# Designing a minibinder against the attachment invasion locus protein

The target is the attachment invasion locus protein of Gammaproteobacteria.

Target sequence: MQVQIMRAAIATVLMAISTSAIASNDKLYSVNPGAFIFHAYEPKTDYTQYFDNQYIAVERKLNAQSDYSLSVGTLVNSFSNRCMLLGVRKDWWEKGHWTFKGGYAYAGEFFFSQFSHCGDEGIYRNIKDAVGIGFAPYIYHALQYDFNDHFGLEGGVILPGIVVLSMQFHF

Starting binder, an 80-residue minibinder: DEEEEERMRRRFERFLRMLDILFEFFEDEEGGDPEELAAALQEVVDEAEDDPDEEADLRRLALFLYFAYVAIREDEKRKQ

This is the structural model for those sequences.
């Protein structure tokens, strides 16, 4: 009982700190509830395609004035294994409804047992064999059009040639 | 199993605390000393001493967040 009360109090304090940033009337959070993925120049194996990646991510601007956001999410990699995504997004420029942005992230077997199979195959396994933890870097650049303050569409490319289309909701 | 569920909750709570520490340092207009950020992150890492896998994950997260902070603050200075 005292442990549950203390954890509830800690979680409430952490939520209150985060809620205070949201309550400042800035749209700090964004959610991508899915993505369409197409491997333009990957001929050799049966990679995951289209909507099979089960992508979802949450982003938070570092503060109201920042061009940077921290991104946390999950996806199923090209080898059909569940991974955690952790990275940074930068808005390189904005003009009207358009934003050009970059994402610099890692997908890997991080923090939770639900991601423990991320390093089982392919490049993830090769890295795991070399350094003891399976992951792969993701370098992503996209152009986004925001229809209003709450909803936009983004399209971009993950190096070396994965095309991504996604919806993003701002809160 | 309650023990496993409890351990997962602790890991998740610590993960969120690490992120909130970073966000707090970015709320300051002048920016905090990177050494103070490193110390604050290390305190959370130290709490996981009894869970070596979590401690290792948190140490890696601390390094990522620290270097992101330094890099972003340096980029912000150059644009002024």
């Amino acid at each position: 009982m005292q442990v549950q009360i203390m954890r509830a109090a800690i979680a409430t304090v952490l939520m209150a700190i985060s809620t205070s940033a949201i309550a400042s009337n800035d749209k700090l959070y964004s959610v991508n509830p899915g993505a369409f993925i197409f491997h333009a120049y990957e001929p050799k194996t049966d990679y995951t395609q289209y909507f099979d990646n089960q992508y979802i991510a949450v982003e938070r601007k570092l503060n109201a004035q920042s061009d940077y956001s921290l991104s946390v999410g999950t996806l199923v990699n090209s080898f059909s294994n569940r991974c955690m995504l952790l990275g940074v997004r930068k808005d390189w420029w904005e003009k009207g409804h358009w934003t050009f942005k970059g994402g610099y992230a890692y997908a890997g077997e991080f923090f939770f047992s639900q991601f423990s199979h991320c390093g089982d195959e392919g490049i993830y396994r090769n890295i795991k064999d070399a350094v003891g933890i399976g992951f792969a870097p993701y370098i992503y650049h996209a152009l986004q059009y925001d229809f209003n303050d709450h909803f936009g569409l983004e399209g971009g490319v993950i190096l070396p040639g994965i095309v991504v289309l996604s919806m993003q909701f701002h809160f | 199993d309650e023990e496993e569920e409890e351990r997962m909750r602790r890991r998740f709570e610590r993960f969120l605390r690490m992120l909130d520490i970073l966000f707090e340092f970015f709320e300051d207009e002048e920016g905090g000393d990177p050494e103070e950020l490193a110390a604050a992150l290390q305190e959370v890492v130290d709490e996981a001493e009894d869970d070596p896998d979590e401690e290792a994950d948190l140490r890696r997260l601390a390094l990522f967040l620290y270097f992101a902070y330094v890099a972003i603050r340096e980029d912000e200075k150059r644009k002024q």

All structures and outcomes described here come from computation, and none has been measured by experiment.

## Helices 1 and 3 against target Leu62, Leu70 and Phe111

Round 1 introduces R11W, F23Y and F26L, and the binder is predicted to bind far less readily. In the starting design, our first parent, all three positions lie in helix 1. Arg11 grazes target Phe111 and Phe112, Phe23 rests on target Arg60, Leu62 and Leu70, and Phe26 meets target Leu62 while its backbone hydrogen-bonds to Asn63. The variant has no reliable binding pose, so we cannot tell which mutation is responsible. The parent stays.

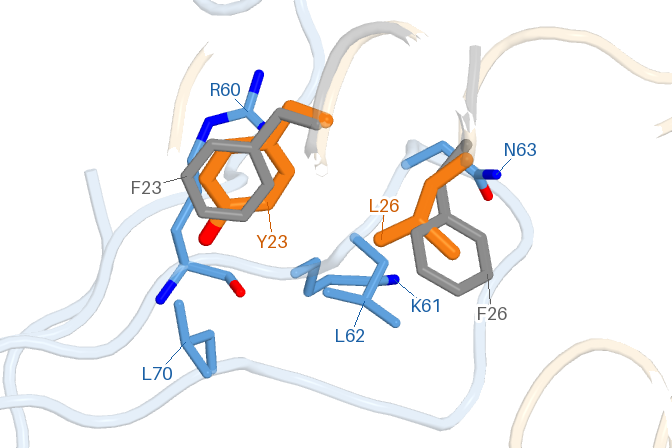
F23Y and F26L, laid onto the parent's pose near target Arg60, Leu62, Asn63 and Leu70, with old side chains gray, new ones orange and target residues blue. Dashes in these pictures mark polar contacts in a single prediction; the text counts only contacts that most of the models share.

When R14H and E54L are applied in round 2, binding should strengthen. Position 14 makes no lasting contact with either side chain. In helix 3, Glu54 has none either, but Leu54 lies against target Phe111. Binder Arg11 also settles onto that ring, while Asp57 loses its hydrogen bond to the Phe111 backbone. Leucine suits an aromatic face better than a carboxylate does, a plausible explanation, although neither mutation is tested alone. This variant becomes the parent.

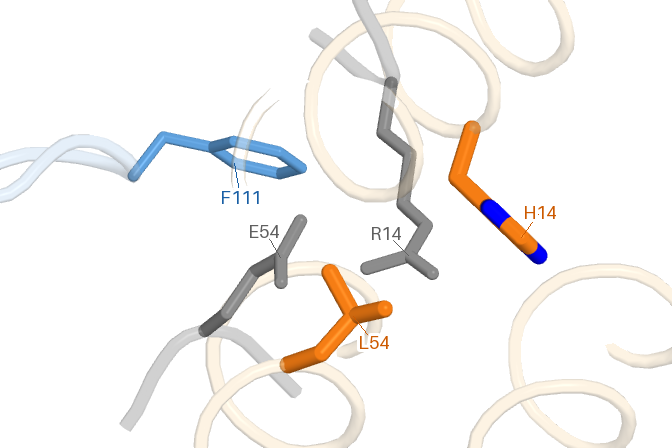
E54L and R14H, shown with target Phe111.

Next to this parent, the F23L variant of round 3 is predicted to bind worse. Leu23 still touches target Arg60 and Leu62 but no longer reaches Leu70. Because the mutation comes alone, the cost belongs to position 23. Leucine is also hydrophobic, so what it probably lacks is the length and breadth of the ring. Phe23 stays.

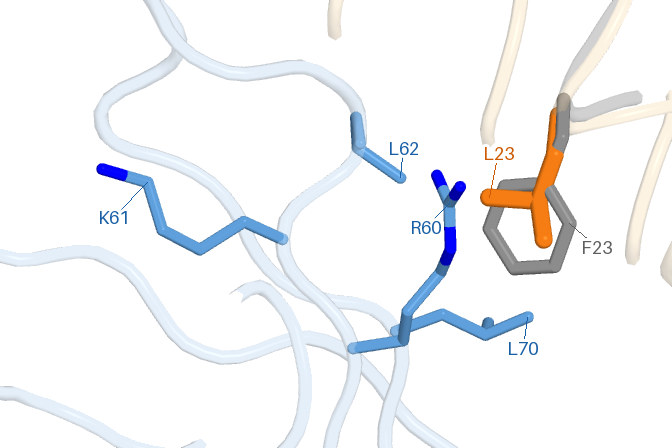
F23L beside target Arg60, Lys61, Leu62 and Leu70.

Under F23Q, D57A and F64L in round 4, the modelled interaction is strongly disfavoured, and no credible pose emerges. In the parent, Asp57 leans on target Phe111, and Phe64 of helix 3 covers target Leu86, Gly87 and Tyr106. Replacing Phe23 with a polar amide while shrinking both of these residues probably removes too much packing at once. The set is dropped.

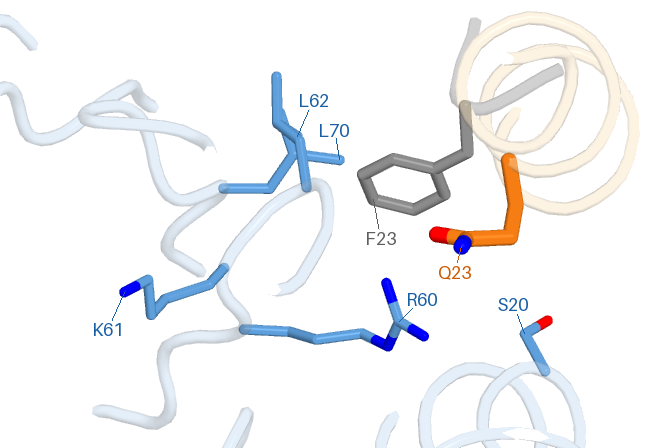
F23Q with target Arg60, Leu62 and Leu70.

Probably, round 5's F23L, R60F and E74A leave the binder holding the target far less tightly. Leu23 again misses target Leu70. In helix 3, the binder's Arg60 lies on target Ile133, whereas Phe60 meets target Phe110 instead. Position 74 stays out of contact. The drop is larger than with F23L alone, so one or both of the other mutations seem to add harm. None is kept.

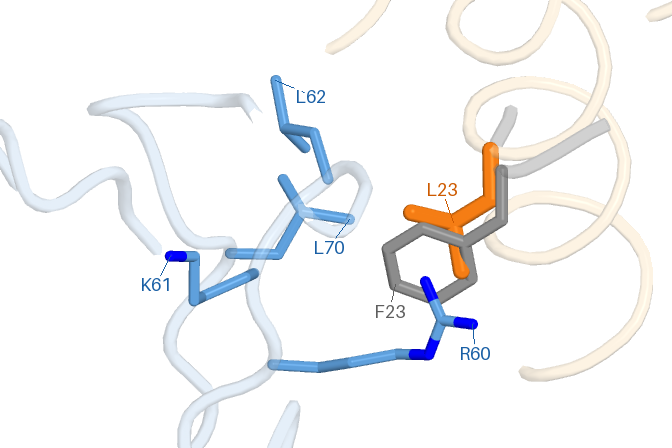
F23L among target Arg60, Lys61, Leu62 and Leu70.

## The surface around target Phe111, Phe112 and Leu86

With F12Q, F15W and L16F in round 6, the binder is expected to bind far less readily. In helix 1, Gln12 gives up Phe12's contact with target Phe112 and only brushes Ala8. Trp15 keeps target Val72 and Phe111 but trades Met84 for Phe112, and Phe16 reaches target Thr12, where Leu16 has no stable partner. Binder Asp57 gains a hydrogen bond to the backbone of target Ser113, but Met8 leaves target Phe112, and Arg11 loses both its packing and its hydrogen bond to Phe111. The new contacts apparently cannot repay this loosening, and the parent stands.

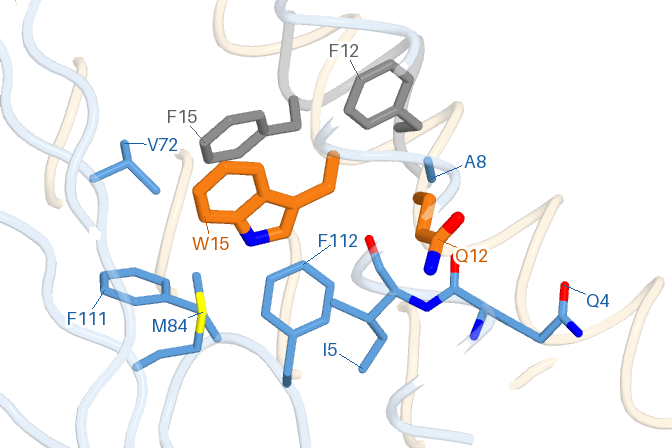
F15W and F12Q with target Ala8, Val72, Met84, Phe111 and Phe112.

When round 7 applies L22Y and F64I, the predicted interaction weakens. Leu22 in helix 1 only skims target Leu70, and Tyr22 does no more with Leu62. Ile64 hardly reaches target Leu86, abandoning Gly87 and Tyr106, and binder Leu54 comes off target Phe111. A short, branched side chain probably cannot cover the strand surface as a flat ring does, though the two mutations are not separated. Both are discarded.

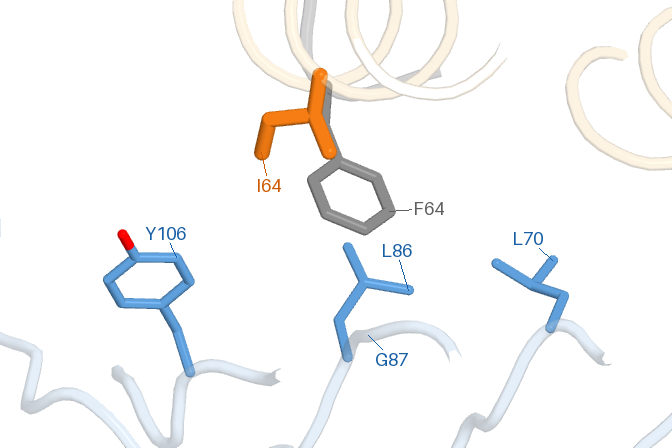
F64I facing target Leu70, Leu86, Gly87 and Tyr106.

Compared with the parent, round 8's variant with F15R, F23M and F26Q is computed to bind far worse, and it cannot be placed with confidence. Three rings of helix 1 go together. The parent's Phe15 sits among target Val72, Met84 and Phe111, a nonpolar setting that would offer little to arginine's charge. The parent is retained.

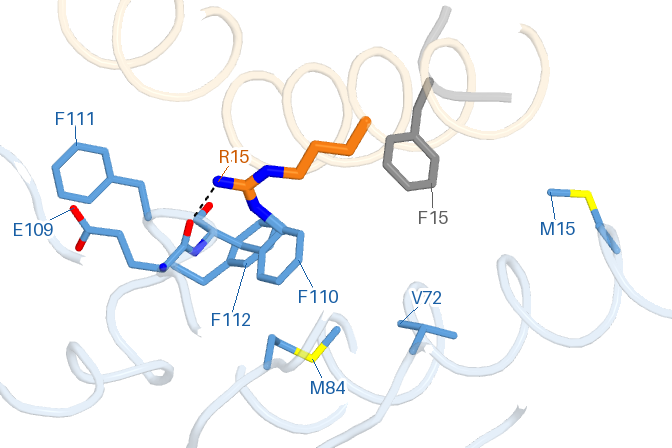
F15R near target Val72, Met84, Phe111 and Phe112.

Under round 9's M8Y, F23W and I72F, binding is expected to be heavily disfavoured. In the parent, Met8 of helix 1 touches target Phe112, and Ile72 of helix 3 fits against target Leu62 and Tyr68. All three replacements are bulkier, so crowding is possible, but without a dependable pose this remains a guess. Nothing carries forward.

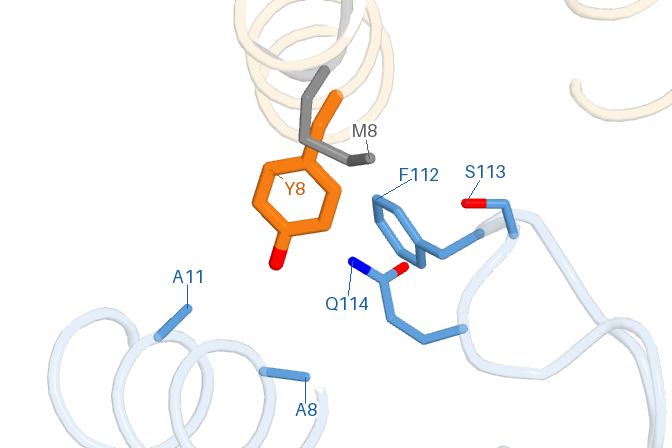
M8Y, laid onto the parent's pose, near target Phe112, Ser113 and Gln114.

In round 10, F15Y, F26H and L58T probably leave the binder attached far less tightly. Each puts a polar group where the parent has a hydrocarbon contact: Phe15 on target Val72, Met84 and Phe111, Phe26 on Leu62, and Leu58 of helix 3 on Phe111. Burying polar groups without hydrogen-bond partners is costly, which may be why no trustworthy pose is found. We keep the parent.

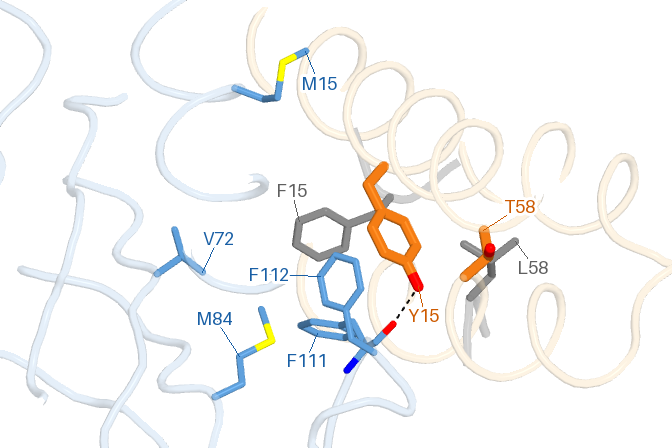
F15Y and L58T with target Val72, Met84, Phe111 and Phe112.

Carrying L54Q, L58R and R60Q in round 11, the binder is predicted to engage the target far less readily. Gln54 scarcely touches target Phe111, and binder Arg11 loses its packing there. Arg58 still lies on that ring, and Gln60 still meets target Ile133. A contact can survive while its chemistry worsens: two leucines beside Phe111 have become polar or charged, which likely makes a poorer seat for it. The mutations are set aside.

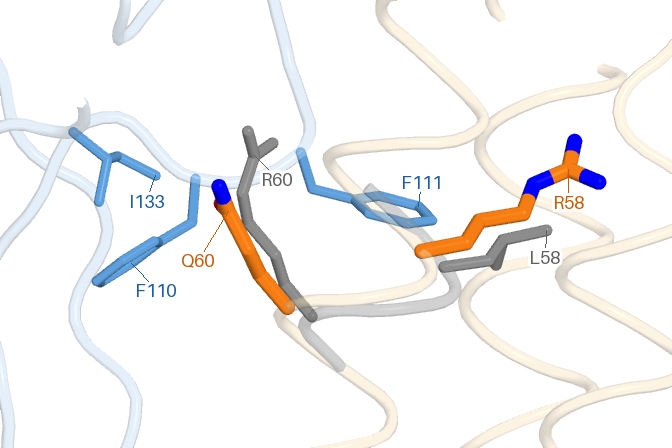
R60Q and L58R beside target Phe110, Phe111 and Ile133.

## Target Phe112 and the strands bearing Tyr68 and Leu70

When M8R, L65V and I72L are applied in round 12, binding should weaken sharply. In the parent, Met8 contacts target Phe112, Leu65 of helix 3 just reaches Leu70, and Ile72 meets Leu62 and Tyr68. Two of the swaps look conservative, yet the variant finds no convincing pose, and the contacts do not explain why. The parent is unchanged.

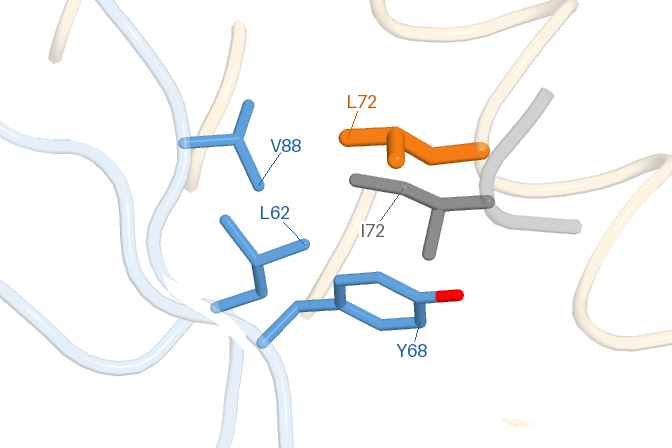
I72L with target Leu62, Tyr68 and Val88.

Set against the parent, the variant with M8Q, L22F and A68S in round 13 is predicted to bind better. Phe22 packs against target Leu62 and Leu70, where Leu22 only skimmed the latter, and binder Phe64 now reaches Leu70 too. Gln8 merely grazes target Phe112, Ser113 and Gln114. Ser68 in helix 3 lightly touches target Val88, which Ala68 did not, and binder Leu54 slips off target Phe111.

Fuller coverage of the two target leucines is a reasonable explanation, though no mutation is isolated. Tyr22 made no such packing in round 7, perhaps because of its hydroxyl or the accompanying F64I. All three mutations enter the new parent.

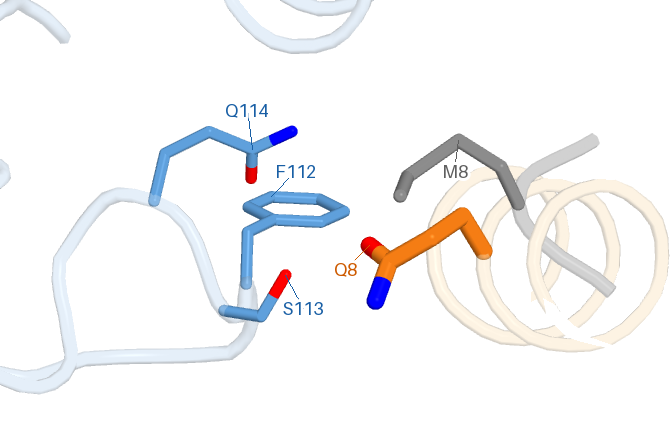
M8Q beside target Phe112, Ser113 and Gln114.

Under F12W, F26L and F64L in round 14, the computed interaction is strongly disfavoured, with no well-defined pose. In this parent, Phe12 touches target Thr12, Val13 and Phe112, Phe26 rests on Leu62, and Phe64 spans Leu70, Leu86, Gly87 and Tyr106. F26L and F64L have each appeared in an earlier variant that lost its pose, which casts suspicion on them without settling the matter. The parent stays.

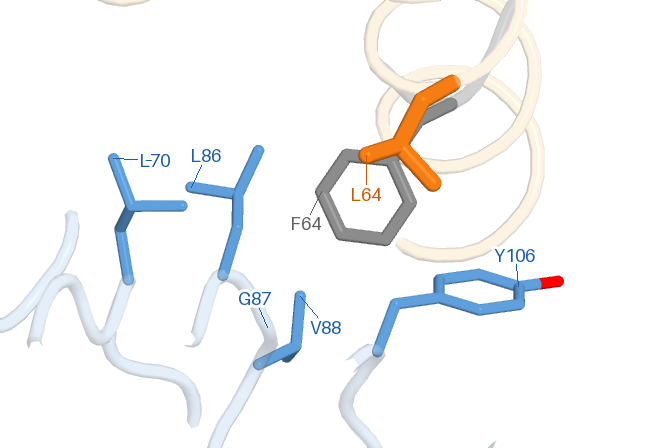
F64L facing target Leu70, Leu86, Gly87 and Tyr106.

Probably, F12M in round 15 leaves the binder holding the target more tightly. Met12 keeps the contact with target Phe112 and gives up Thr12 and Val13. The gain belongs to this single mutation, though the reduced contacts do not explain it. A flexible, nonpolar side chain may fit beside Phe112 more easily than a ring, a reading consistent with the poor showing of the Gln12 and Trp12 combinations. The variant becomes the parent.

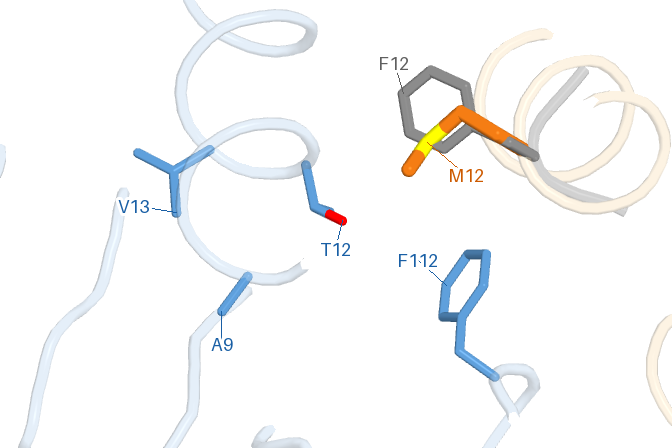
F12M with target Ala9, Thr12, Val13 and Phe112.

With F23L, R60F and K79R in round 16, the binder is expected to bind less readily. Once more Leu23 falls short of target Leu70, and Phe60 exchanges target Ile133 for Phe110. In helix 3, Arg79 behaves like Lys79, forming a salt bridge with target Asp67 while sitting near the like charge of Lys90. Binder Leu61 gains target Leu86, but Phe64 loses Leu70. Poorer coverage of Leu70 fits round 3, and the set is rejected.

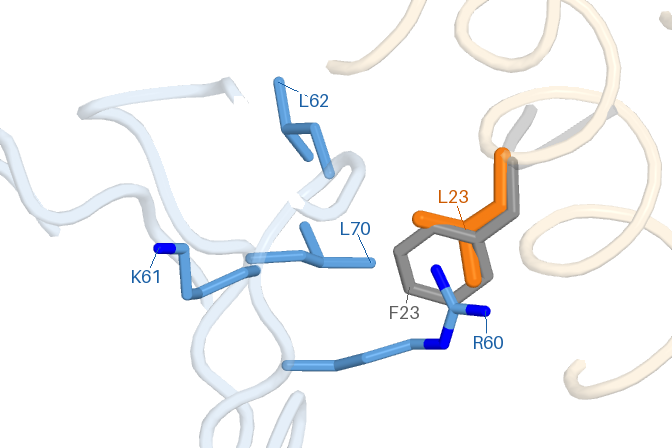
F23L next to target Arg60, Lys61, Leu62 and Leu70.

When L16K, L61M and I72R are applied in round 17, the predicted binding weakens greatly, and no reliable pose remains. In the parent, Leu16 has no lasting target contact, Leu61 of helix 3 lies on target Phe111, and Ile72 meets Leu62 and Tyr68. Arginine would bring a charge to that largely nonpolar spot, but its share of the loss is unknown. The parent is kept.

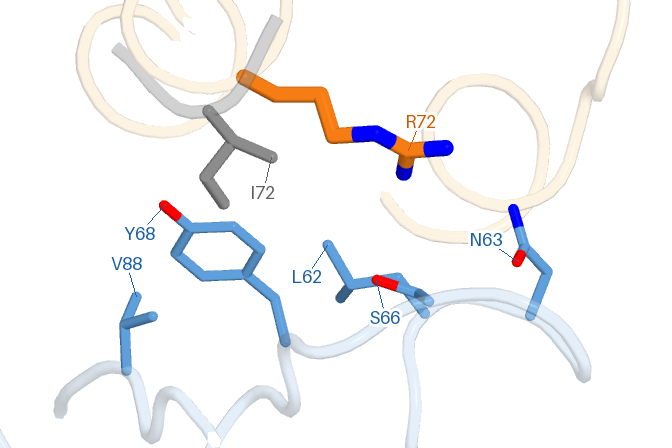
I72R, laid onto the parent's pose, near target Leu62, Tyr68 and Val88.

## The interface as a whole

The best design is the round 15 variant, carrying M8Q, F12M, R14H, L22F, E54L and A68S. It is predicted to bind far better than the starting design, with a confidently modelled interface.

Final sequence: DEEEEERQRRRMEHFLRMLDIFFEFFEDEEGGDPEELAAALQEVVDEAEDDPDLEADLRRLALFLYFSYVAIREDEKRKQ

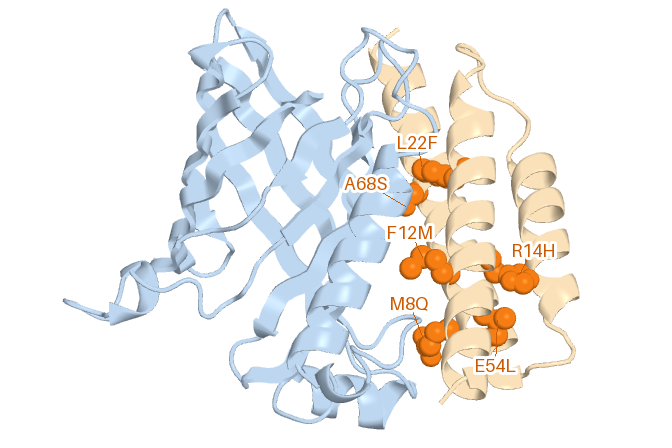
The whole final complex, with the target pale blue, the binder pale orange and side chains that differ from the start as orange spheres.

The predictions favour a binder that covers two hydrophobic regions. On the target's strands and the adjoining Leu62 loop, they favour phenylalanine at binder positions 22, 23, 26 and 64, supported by Leu19 and Ile72. Together these cover target Leu62, Tyr68, Leu70 and Leu86. The evidence is clearest for Phe23, the only one of them changed alone.

Around target Phe111 and Phe112, the predictions favour Phe15, a flexible Met12, and leucines at 54, 58 and 61, with Leu54 back against Phe111 in the final model. Binder Arg11 packs on both rings and hydrogen-bonds to the Phe111 backbone, Asp57 leans on Phe111, and Arg60 rests on target Ile133. At the polar edge, binder Asp75 pairs with target Tyr68 and Lys90, and Lys79 with Asp67.

The models argue against shrinking the rings at 23 and 64, placing polar or charged groups at the nonpolar contacts of 15, 26, 54, 58 and 72, and adding tryptophan simply for bulk. Most of these warnings come from combined mutations, so they apply more firmly to the patterns than to any single substitution.